# Antibody Fv design against a toluene-4-monooxygenase system B family protein

The target is a bacterial toluene-4-monooxygenase system B family protein.

Target sequence: MPINALFIGDIVTQLVFVLDTDTIAEVAGKIAEHAVGIRVARRDAPMVVYFNGEPLPMSETVAGAGIQPLQCLTVRYAE

Starting Fv: VH: EVKLHQSGAELVNPGASVKISCKAPGYTSAYNKTEWVKQRPGHGLEWIGEIHLVRRTTNYNEKFKDKATFTADTSSNTAYMQLSSLTSDDSAVYYCAKEYFKYWGQGTTVTVSS VL: DIELTQSPSSMYASLGERVTITCKASQDSGLDVNWFQQKPGKSPKTLIYHADYLIDGVPSRFSGSGSGQDYSLIISSLEFEDMGIYYCLQLSPYGNTFGGGTKLELK

Predicted structure:
């Protein structure tokens, strides 16, 4: 499914394709591929994924979190 | 603030079964999980398992897979846990929780007579 | 299988004291750690979500920190109403695990 994604520090949102079975950790990696090392500096830190203004467990799935097509996800480095 | 409403206390005989309900307000997402937790008197919290209401997928703690059975009624936003073959070790308060344990029910006390 | 070791199991502290409660996971938790407070006869109350996210309405004297296997709940200045039992929880794809609890009592 397509989602609207923003990596904090980027100047653009991206349309990123994810699977219902992807974990939130895998989604973070997919979103990072569109921004980190391009417009956002790579850091050796864990990432956090926000949905509806709250962080999601990294072990949850796209389906388990109830994410629907074209909804917005935001990703940042934790520190 | 968010209130999950659980069914009332149960006093039951050994070997019987009980079914506990957990009803969430209609504004909670139908795509979230219901978690079930056990707490024996004077003891800590113990995770029993979870059910995703819409997808009907379940994940049980191995310790409870032969004790607990989860079902759901998505139209009423209600989850159920059935406990079978009750013994005195099953006497406890049972909680439901949603939104990754952000919201909790009031608890249901189950007392197995001896 | 993930084990979550919570320390201490009980403690006494004075009003105004800084209190730290720790949880150590047997494996990297990926920040999927929550903290709860439970008062006698009450349901658990969520304080901290996702290692360091403070739930709305929880006093700012509560904070969470940690990464990898090591996580802490911190009360910057203990108040009388903070007495109770505290639990950590790790969420994982293999299931969820509670810490053993920490009973916090007034000295």
């Amino acid at each position: 499914m397509p989602i609207n994604a923003l990596f904090i520090g980027d100047i653009v949102t991206q349309l990123v394709f994810v699977l219902d079975t992807d974990t939130i950790a895998e989604v973070a990696g997919k979103i990072a591929e569109h921004a980190v090392g391009i417009r956002v500096a790579r850091r050796d830190a864990p990432m956090v994924v926000y949905f509806n203004g709250e962080p999601l467990p990294m072990s949850e799935t796209v389906a388990g979190a109830g994410i629907q097509p074209l909804q917005c996800l935001t990703v940042r480095y934790a520190e | 603030e968010v209130k999950l409403h659980q069914s009332g206390a149960e006093l039951v005989n050994p070997g019987a079964s009980v079914k506990i309900s957990c009803k969430a307000p209609g504004y909670t997402s139908a795509y979230n999980k219901t978690e079930w937790v056990k707490q024996r008197p004077g003891h800590g919290l113990e995770w029993i398992g979870e059910i995703h209401l819409v997808r009907r997928t379940t994940n049980y703690n191995e310790k409870f897979k032969d004790k607990a059975t989860f079902t759901a009624d998505t139209s009423s936003n209600t989850a159920y846990m059935q406990l079978s073959s009750l013994t005195s070790d099953d006497s406890a308060v049972y909680y439901c929780a949603k939104e990754y344990f952000k919201y909790w029910g009031q608890g249901t006390t189950v007392t197995v007579s001896s | 299988d993930i084990e979550l070791t919570q320390s201490p199991s009980s403690m006494y502290a004075s009003l105004g004291e800084r209190v730290t409660i720790t949880c150590k996971a047997s494996q990297d938790s990926g920040l999927d750690v929550n903290w709860f407070q439970q008062k006698p006869g009450k349901s658990p109350k969520t304080l901290i979500y996702h290692a360091d996210y403070l739930i709305d309405g929880v006093p700012s004297r509560f904070s969470g920190s940690g990464s990898g296997q090591d996580y802490s709940l911190i009360i910057s200045s203990l108040e009388f109403e903070d007495m109770g039992i505290y639990y950590c929880l790790q969420l994982s794809p293999y299931g969820n695990t509670f810490g053993g609890g920490t009973k916090l009592e007034l000295k």

All structures and binding effects described here are computational predictions, and none comes from an experiment.

## CDR-H1, CDR-H2 and the light-chain contacts

The first variant combines heavy R55V, light D52I and light L91I (each chain is numbered sequentially), and it is predicted to impair binding relative to the start. Heavy R55 in CDR-H2 originally rests against target A63. Light D52 in CDR-L2 only grazes target E79, and light L91 in CDR-L3 only grazes target P57 and S59. With branched hydrophobic side chains at all three positions, the Fv cannot be placed reliably. The shorter valine may fail to reach A63, but the substitutions cannot be judged separately.

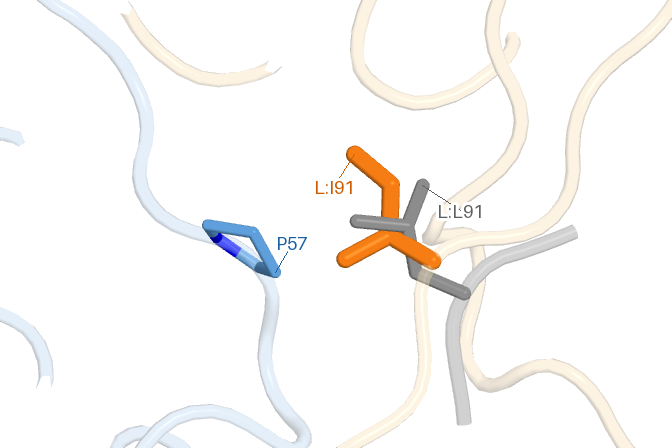
Light L91I near target P57, with the old side chain in gray, the new one in orange and target residues in blue. Throughout, dashed lines are the polar contacts of just the one model drawn; the text counts only contacts that most of the models share.

With heavy Y31Q in CDR-H1, the modelled interface improves. The tyrosine lies against target G66 and Q68, whereas the glutamine meets target A65. Heavy A30 now packs against G66, and heavy H52 gains a hydrogen bond to the backbone of target G64. A slimmer, more flexible side chain may let the loops settle closer to this stretch of small residues. This variant becomes the incumbent, the best design so far and the base for further substitutions.

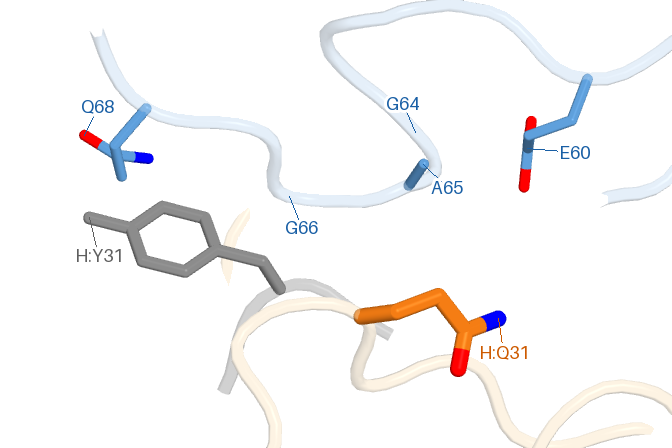
Heavy Y31Q with target E60, G64, A65, G66 and Q68.

Heavy Q31G, heavy R55Y and light Y53R together give a predicted loss. In the incumbent, heavy Q31 and R55 contact target A65 and A63, and light Y53 in CDR-L2 lies against target Y50 and P55. The variant has no dependable pose. Glycine removes a contacting side chain, and arginine puts a charge where a ring meets other rings, so there is more than one plausible cause.

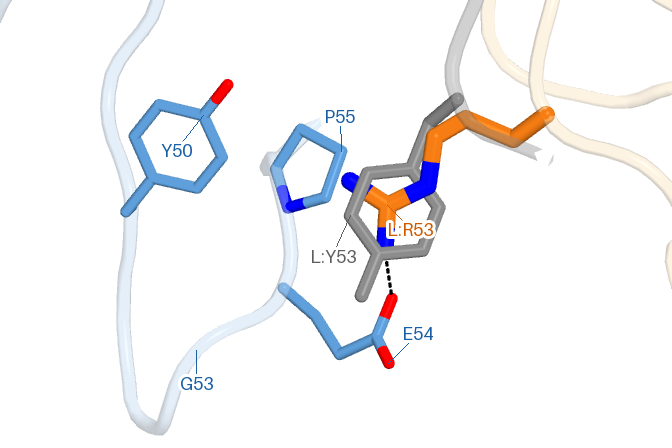
Light Y53R with target Y50, G53, E54 and P55.

## Around target M58, S59, E60 and G64

Light D32M in CDR-L1 makes the modelled interface deteriorate sharply. The aspartate packs against target P57 and M58, and it hydrogen-bonds to the backbone of M58 and S59 and to the S59 side chain. A short carboxylate is well suited to accepting bonds from such a cluster of donors. Methionine offers nothing comparable, which probably explains why the binding pose becomes uncertain.

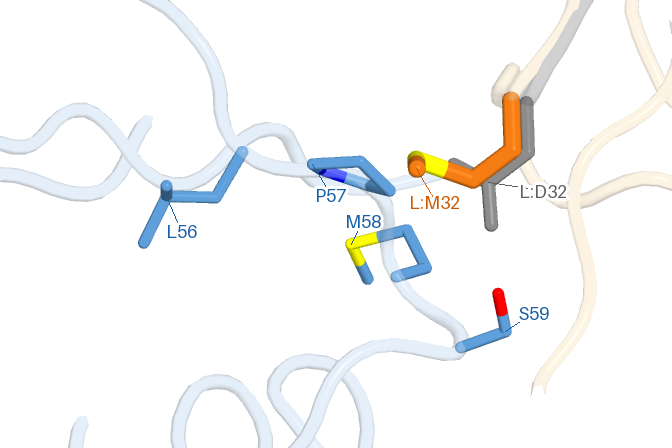
Light D32M, laid onto the earlier design's pose, with target L56, P57, M58 and S59.

Heavy H52S in CDR-H2 leaves predicted binding essentially unchanged. The histidine touches target G64 and hydrogen-bonds to its backbone, while the serine makes no consistent contact with the target. That bond therefore seems to contribute little overall. The incumbent keeps its histidine.

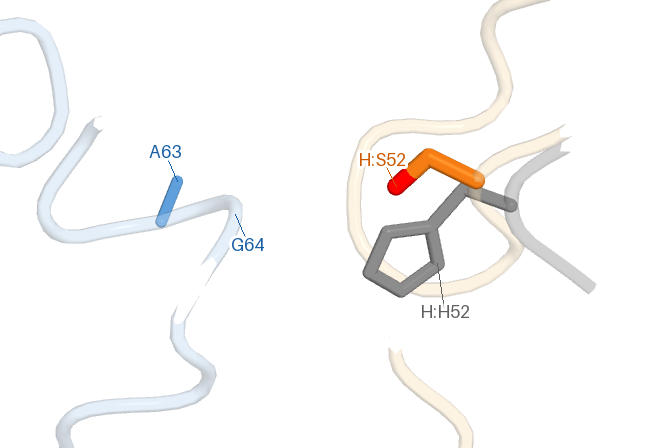
Heavy H52S with target A63 and G64.

A variant carrying heavy Y100L, light D32E and light Y53L is far inferior by the score. Heavy Y100 in CDR-H3 packs against target P57 and E60 and hydrogen-bonds to E60, a bond the leucine side chain cannot make. Light E32 keeps the charge but extends it by a carbon, and light L53 gives up the ring facing target Y50 and P55. No convincing pose emerges, and any of these changes could be responsible.

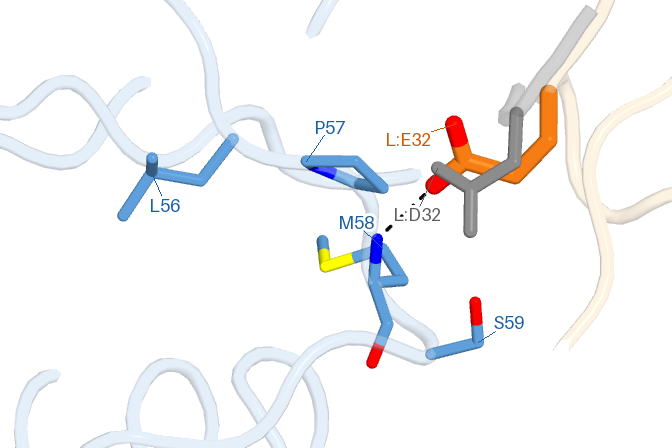
Light D32E with target L56, P57, M58 and S59.

Pairing heavy K33H with light L31K brings a large predicted loss. Heavy K33 in CDR-H1 forms a salt bridge with target E60, which a shorter, mostly neutral histidine is unlikely to preserve. Light L31 in CDR-L1 makes a nonpolar contact with target P46, where lysine would introduce a charge. The model no longer settles on a pose, and the share due to each substitution is unknown.

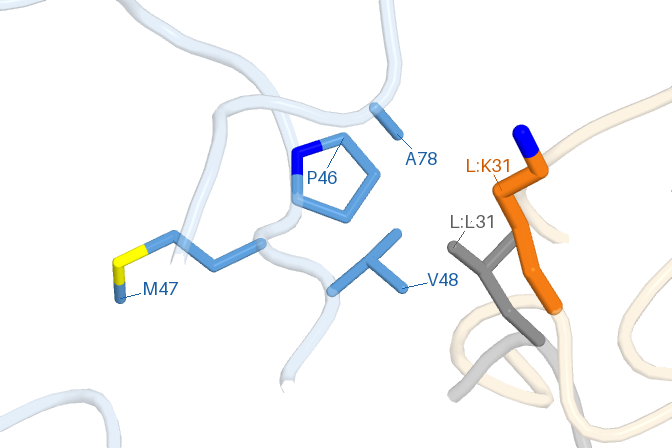
Light L31K with target P46, M47, V48 and A78.

Light D32N alone is predicted to impair binding severely. Asparagine is nearly the size of aspartate, yet the arrangement against target P57, M58 and S59 gives way to an uncertain placement. The amide removes the charge and swaps an accepting oxygen for a donor. Taken with the methionine result, this suggests that the site needs the carboxylate itself. Glutamate's failure in a combination is consistent with length mattering too, without establishing it.

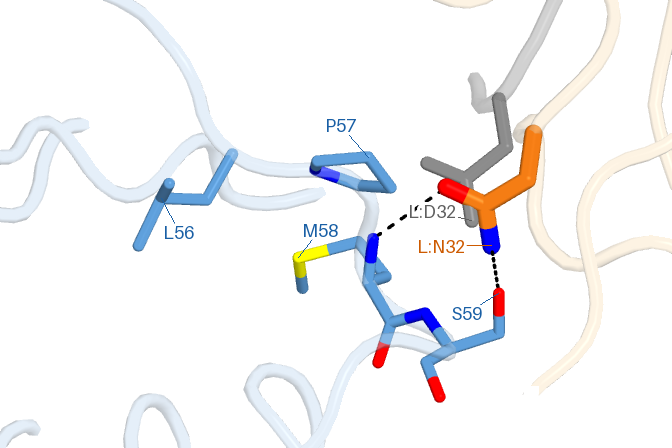
Light D32N with target L56, P57, M58 and S59.

The modelled interface also deteriorates greatly with light G30P and light L31F, both in CDR-L1. In the incumbent, light G30 brushes target M58 and light L31 meets target P46, but the variant yields no trustworthy pose. Proline restricts the backbone and phenylalanine adds bulk, so either might disturb the loop that presents light D32.

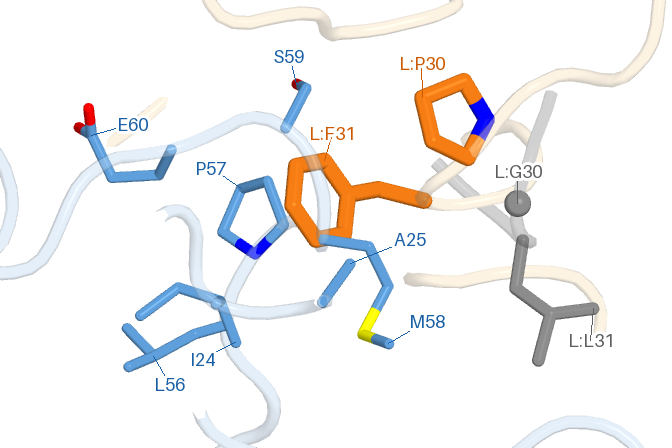
Light L31F and G30P, laid onto the earlier design's pose, with target I24, A25, L56, P57, M58, S59 and E60.

## CDR-H3, CDR-L2 and CDR-L3

Heavy H52D, heavy Y100W and light Y53F together produce a large predicted gain. The tryptophan keeps the tyrosine's packing on target P57 and E60 and still hydrogen-bonds to E60, while its larger ring also reaches target L56 and A65. Light F53 retains target Y50 and P55 and adds V48, a mostly nonpolar patch suited to a plain aromatic ring. Heavy D52 loses the hydrogen bond to target G64 and hardly touches it, and heavy A30 picks up target F51. Broader hydrophobic packing is a likely explanation, though this variant alone cannot assign credit. All three substitutions enter the incumbent.

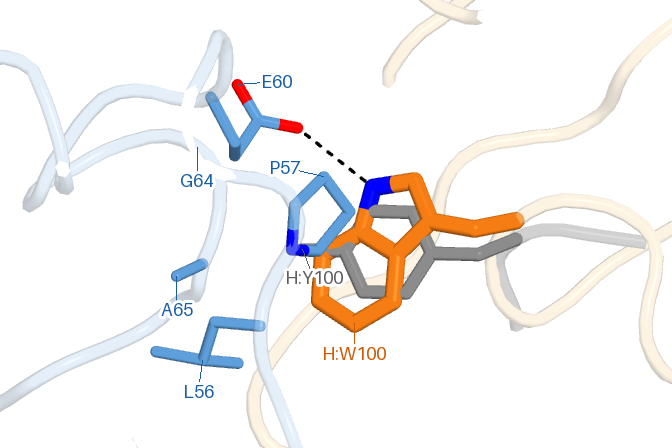
Heavy Y100W with target L56, P57, E60, G64 and A65.

The combination of light F53L and light S92G is inferior by the score. Leucine keeps target P55 but loses V48 and Y50, and heavy Q31 loses its contact with target A65. At light position 92 in CDR-L3, glycine skims target S59 just as serine does. The reduced packing points toward the missing ring, although added loop flexibility from glycine could also contribute.

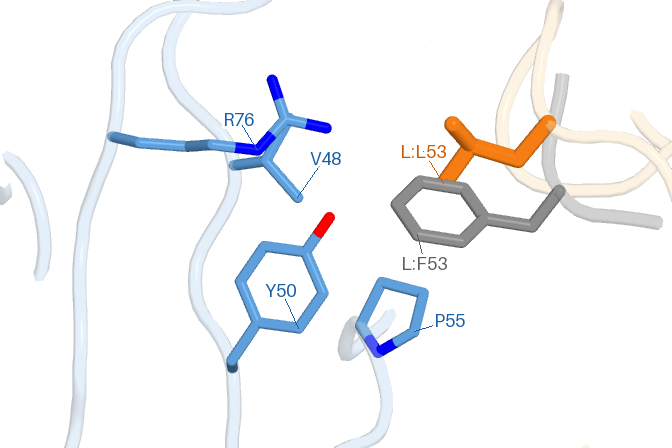
Light F53L with target V48, Y50, P55 and R76.

Light P93A in CDR-L3 is predicted to improve binding. Proline packs against target S59, whereas alanine makes only glancing contact, so the contacts do not explain the gain. Releasing proline's backbone constraint may help the loop. The alanine is carried forward.

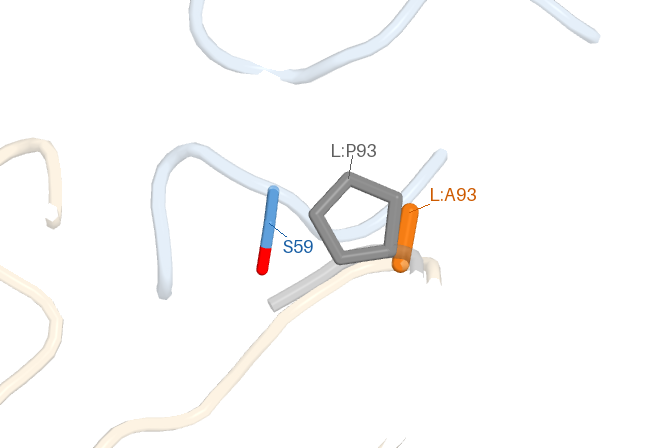
Light P93A with target S59.

Reverting heavy position 100 with W100Y causes a large predicted loss. Tyrosine still packs against target P57 and E60 and hydrogen-bonds to E60, but it no longer reaches L56 or A65. This isolates the tryptophan as a major contributor in the incumbent. Because both residues make the hydrogen bond, the advantage probably lies in the indole's wider packing surface. Heavy W100 stays.

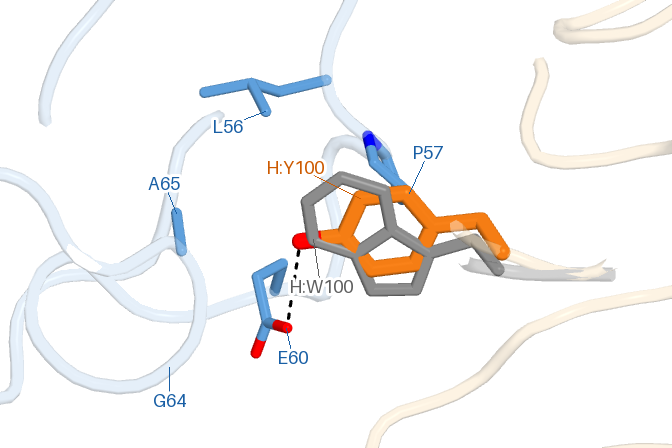
Heavy W100Y with target L56, P57, E60, G64 and A65.

With light S92Y and light A93L, the design is superior by the score and becomes the incumbent. Light Y92 touches target S59 only faintly, like the serine before it. Light L93 keeps the alanine's marginal contact with S59 and also brushes target T23 and T61. The larger side chains may fill space at the rim, but such light contacts explain little, and neither substitution can be credited alone.

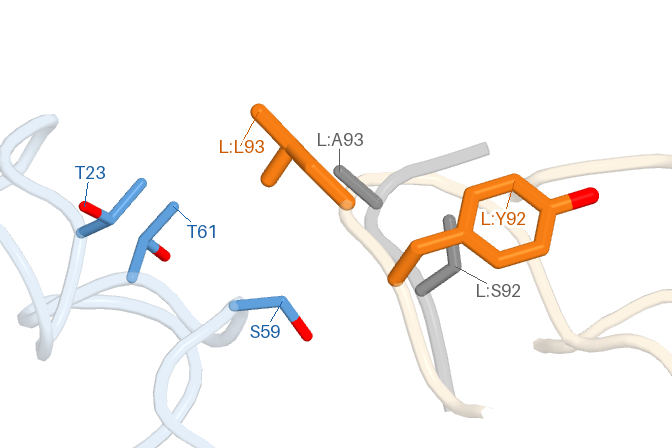
Light A93L and S92Y with target T23, S59 and T61.

Light L91Y in CDR-L3 gives a predicted loss. Where leucine only grazes target P57 and S59, tyrosine packs against P57 and hydrogen-bonds to S59 through its own backbone. Light Y92 also gains packing on target M58 and a backbone hydrogen bond to S59. On the heavy chain, however, D52 comes close to the like-charged target E60, and R55 loses target A63. The bulkier residue may shift the Fv so that these costs outweigh the new local contacts. Light L91 is retained.

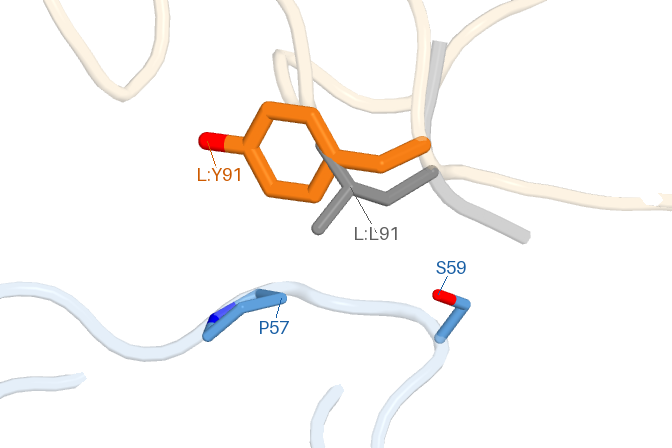
Light L91Y with target P57 and S59.

## The resulting complex

The best design is the incumbent produced by light S92Y and A93L. Relative to the start, it carries heavy Y31Q, H52D and Y100W and light Y53F, S92Y and P93L. Its modelled interface is confidently placed and far superior to the original.

Final Fv: VH: EVKLHQSGAELVNPGASVKISCKAPGYTSAQNKTEWVKQRPGHGLEWIGEIDLVRRTTNYNEKFKDKATFTADTSSNTAYMQLSSLTSDDSAVYYCAKEWFKYWGQGTTVTVSS VL: DIELTQSPSSMYASLGERVTITCKASQDSGLDVNWFQQKPGKSPKTLIYHADFLIDGVPSRFSGSGSGQDYSLIISSLEFEDMGIYYCLQLYLYGNTFGGGTKLELK

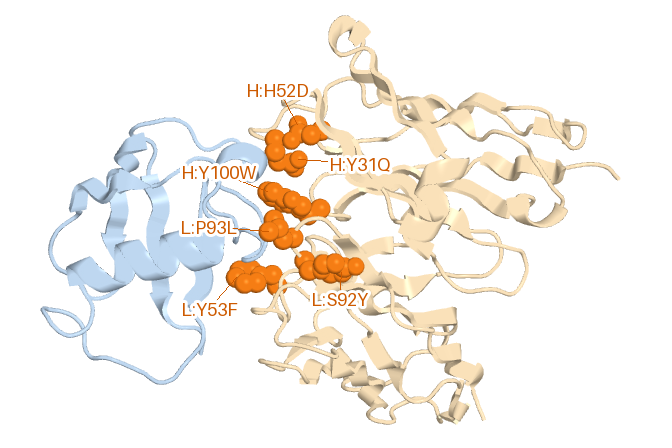
The whole final complex, with the target in pale blue, the binder in pale orange and side chains that differ from the start as orange spheres.

## What the target wants from a binder

The predictions favor an interface centered on target P55 through E60. The clearest preferences are aspartate at light 32, accepting hydrogen bonds from target M58 and S59, and tryptophan at heavy 100, covering target L56, P57 and A65 while bonding to E60. Heavy K33 and K102 supply salt bridges to target E60 and E54, though neither is tested alone.

Around this core, the predictions lean toward an aromatic ring at light 53 against target Y50 and P55, with light Y49 and H50 also packing on P55. Glutamine is preferred to tyrosine at heavy 31, beside target A65. Light L31 and heavy R55 hold contacts with target P46 and A63, and their replacements fare poorly, although only in combinations. Heavy 52 appears tolerant, and CDR-L3 benefits from replacing light P93 and from the Y92 and L93 pair.

The changes to avoid are neutralizing light D32, returning heavy W100 to tyrosine and enlarging light L91 to tyrosine. Bringing an acidic side chain close to target E60 also looks unfavorable, and extra local contacts do not guarantee a predicted gain when the rest of the interface shifts.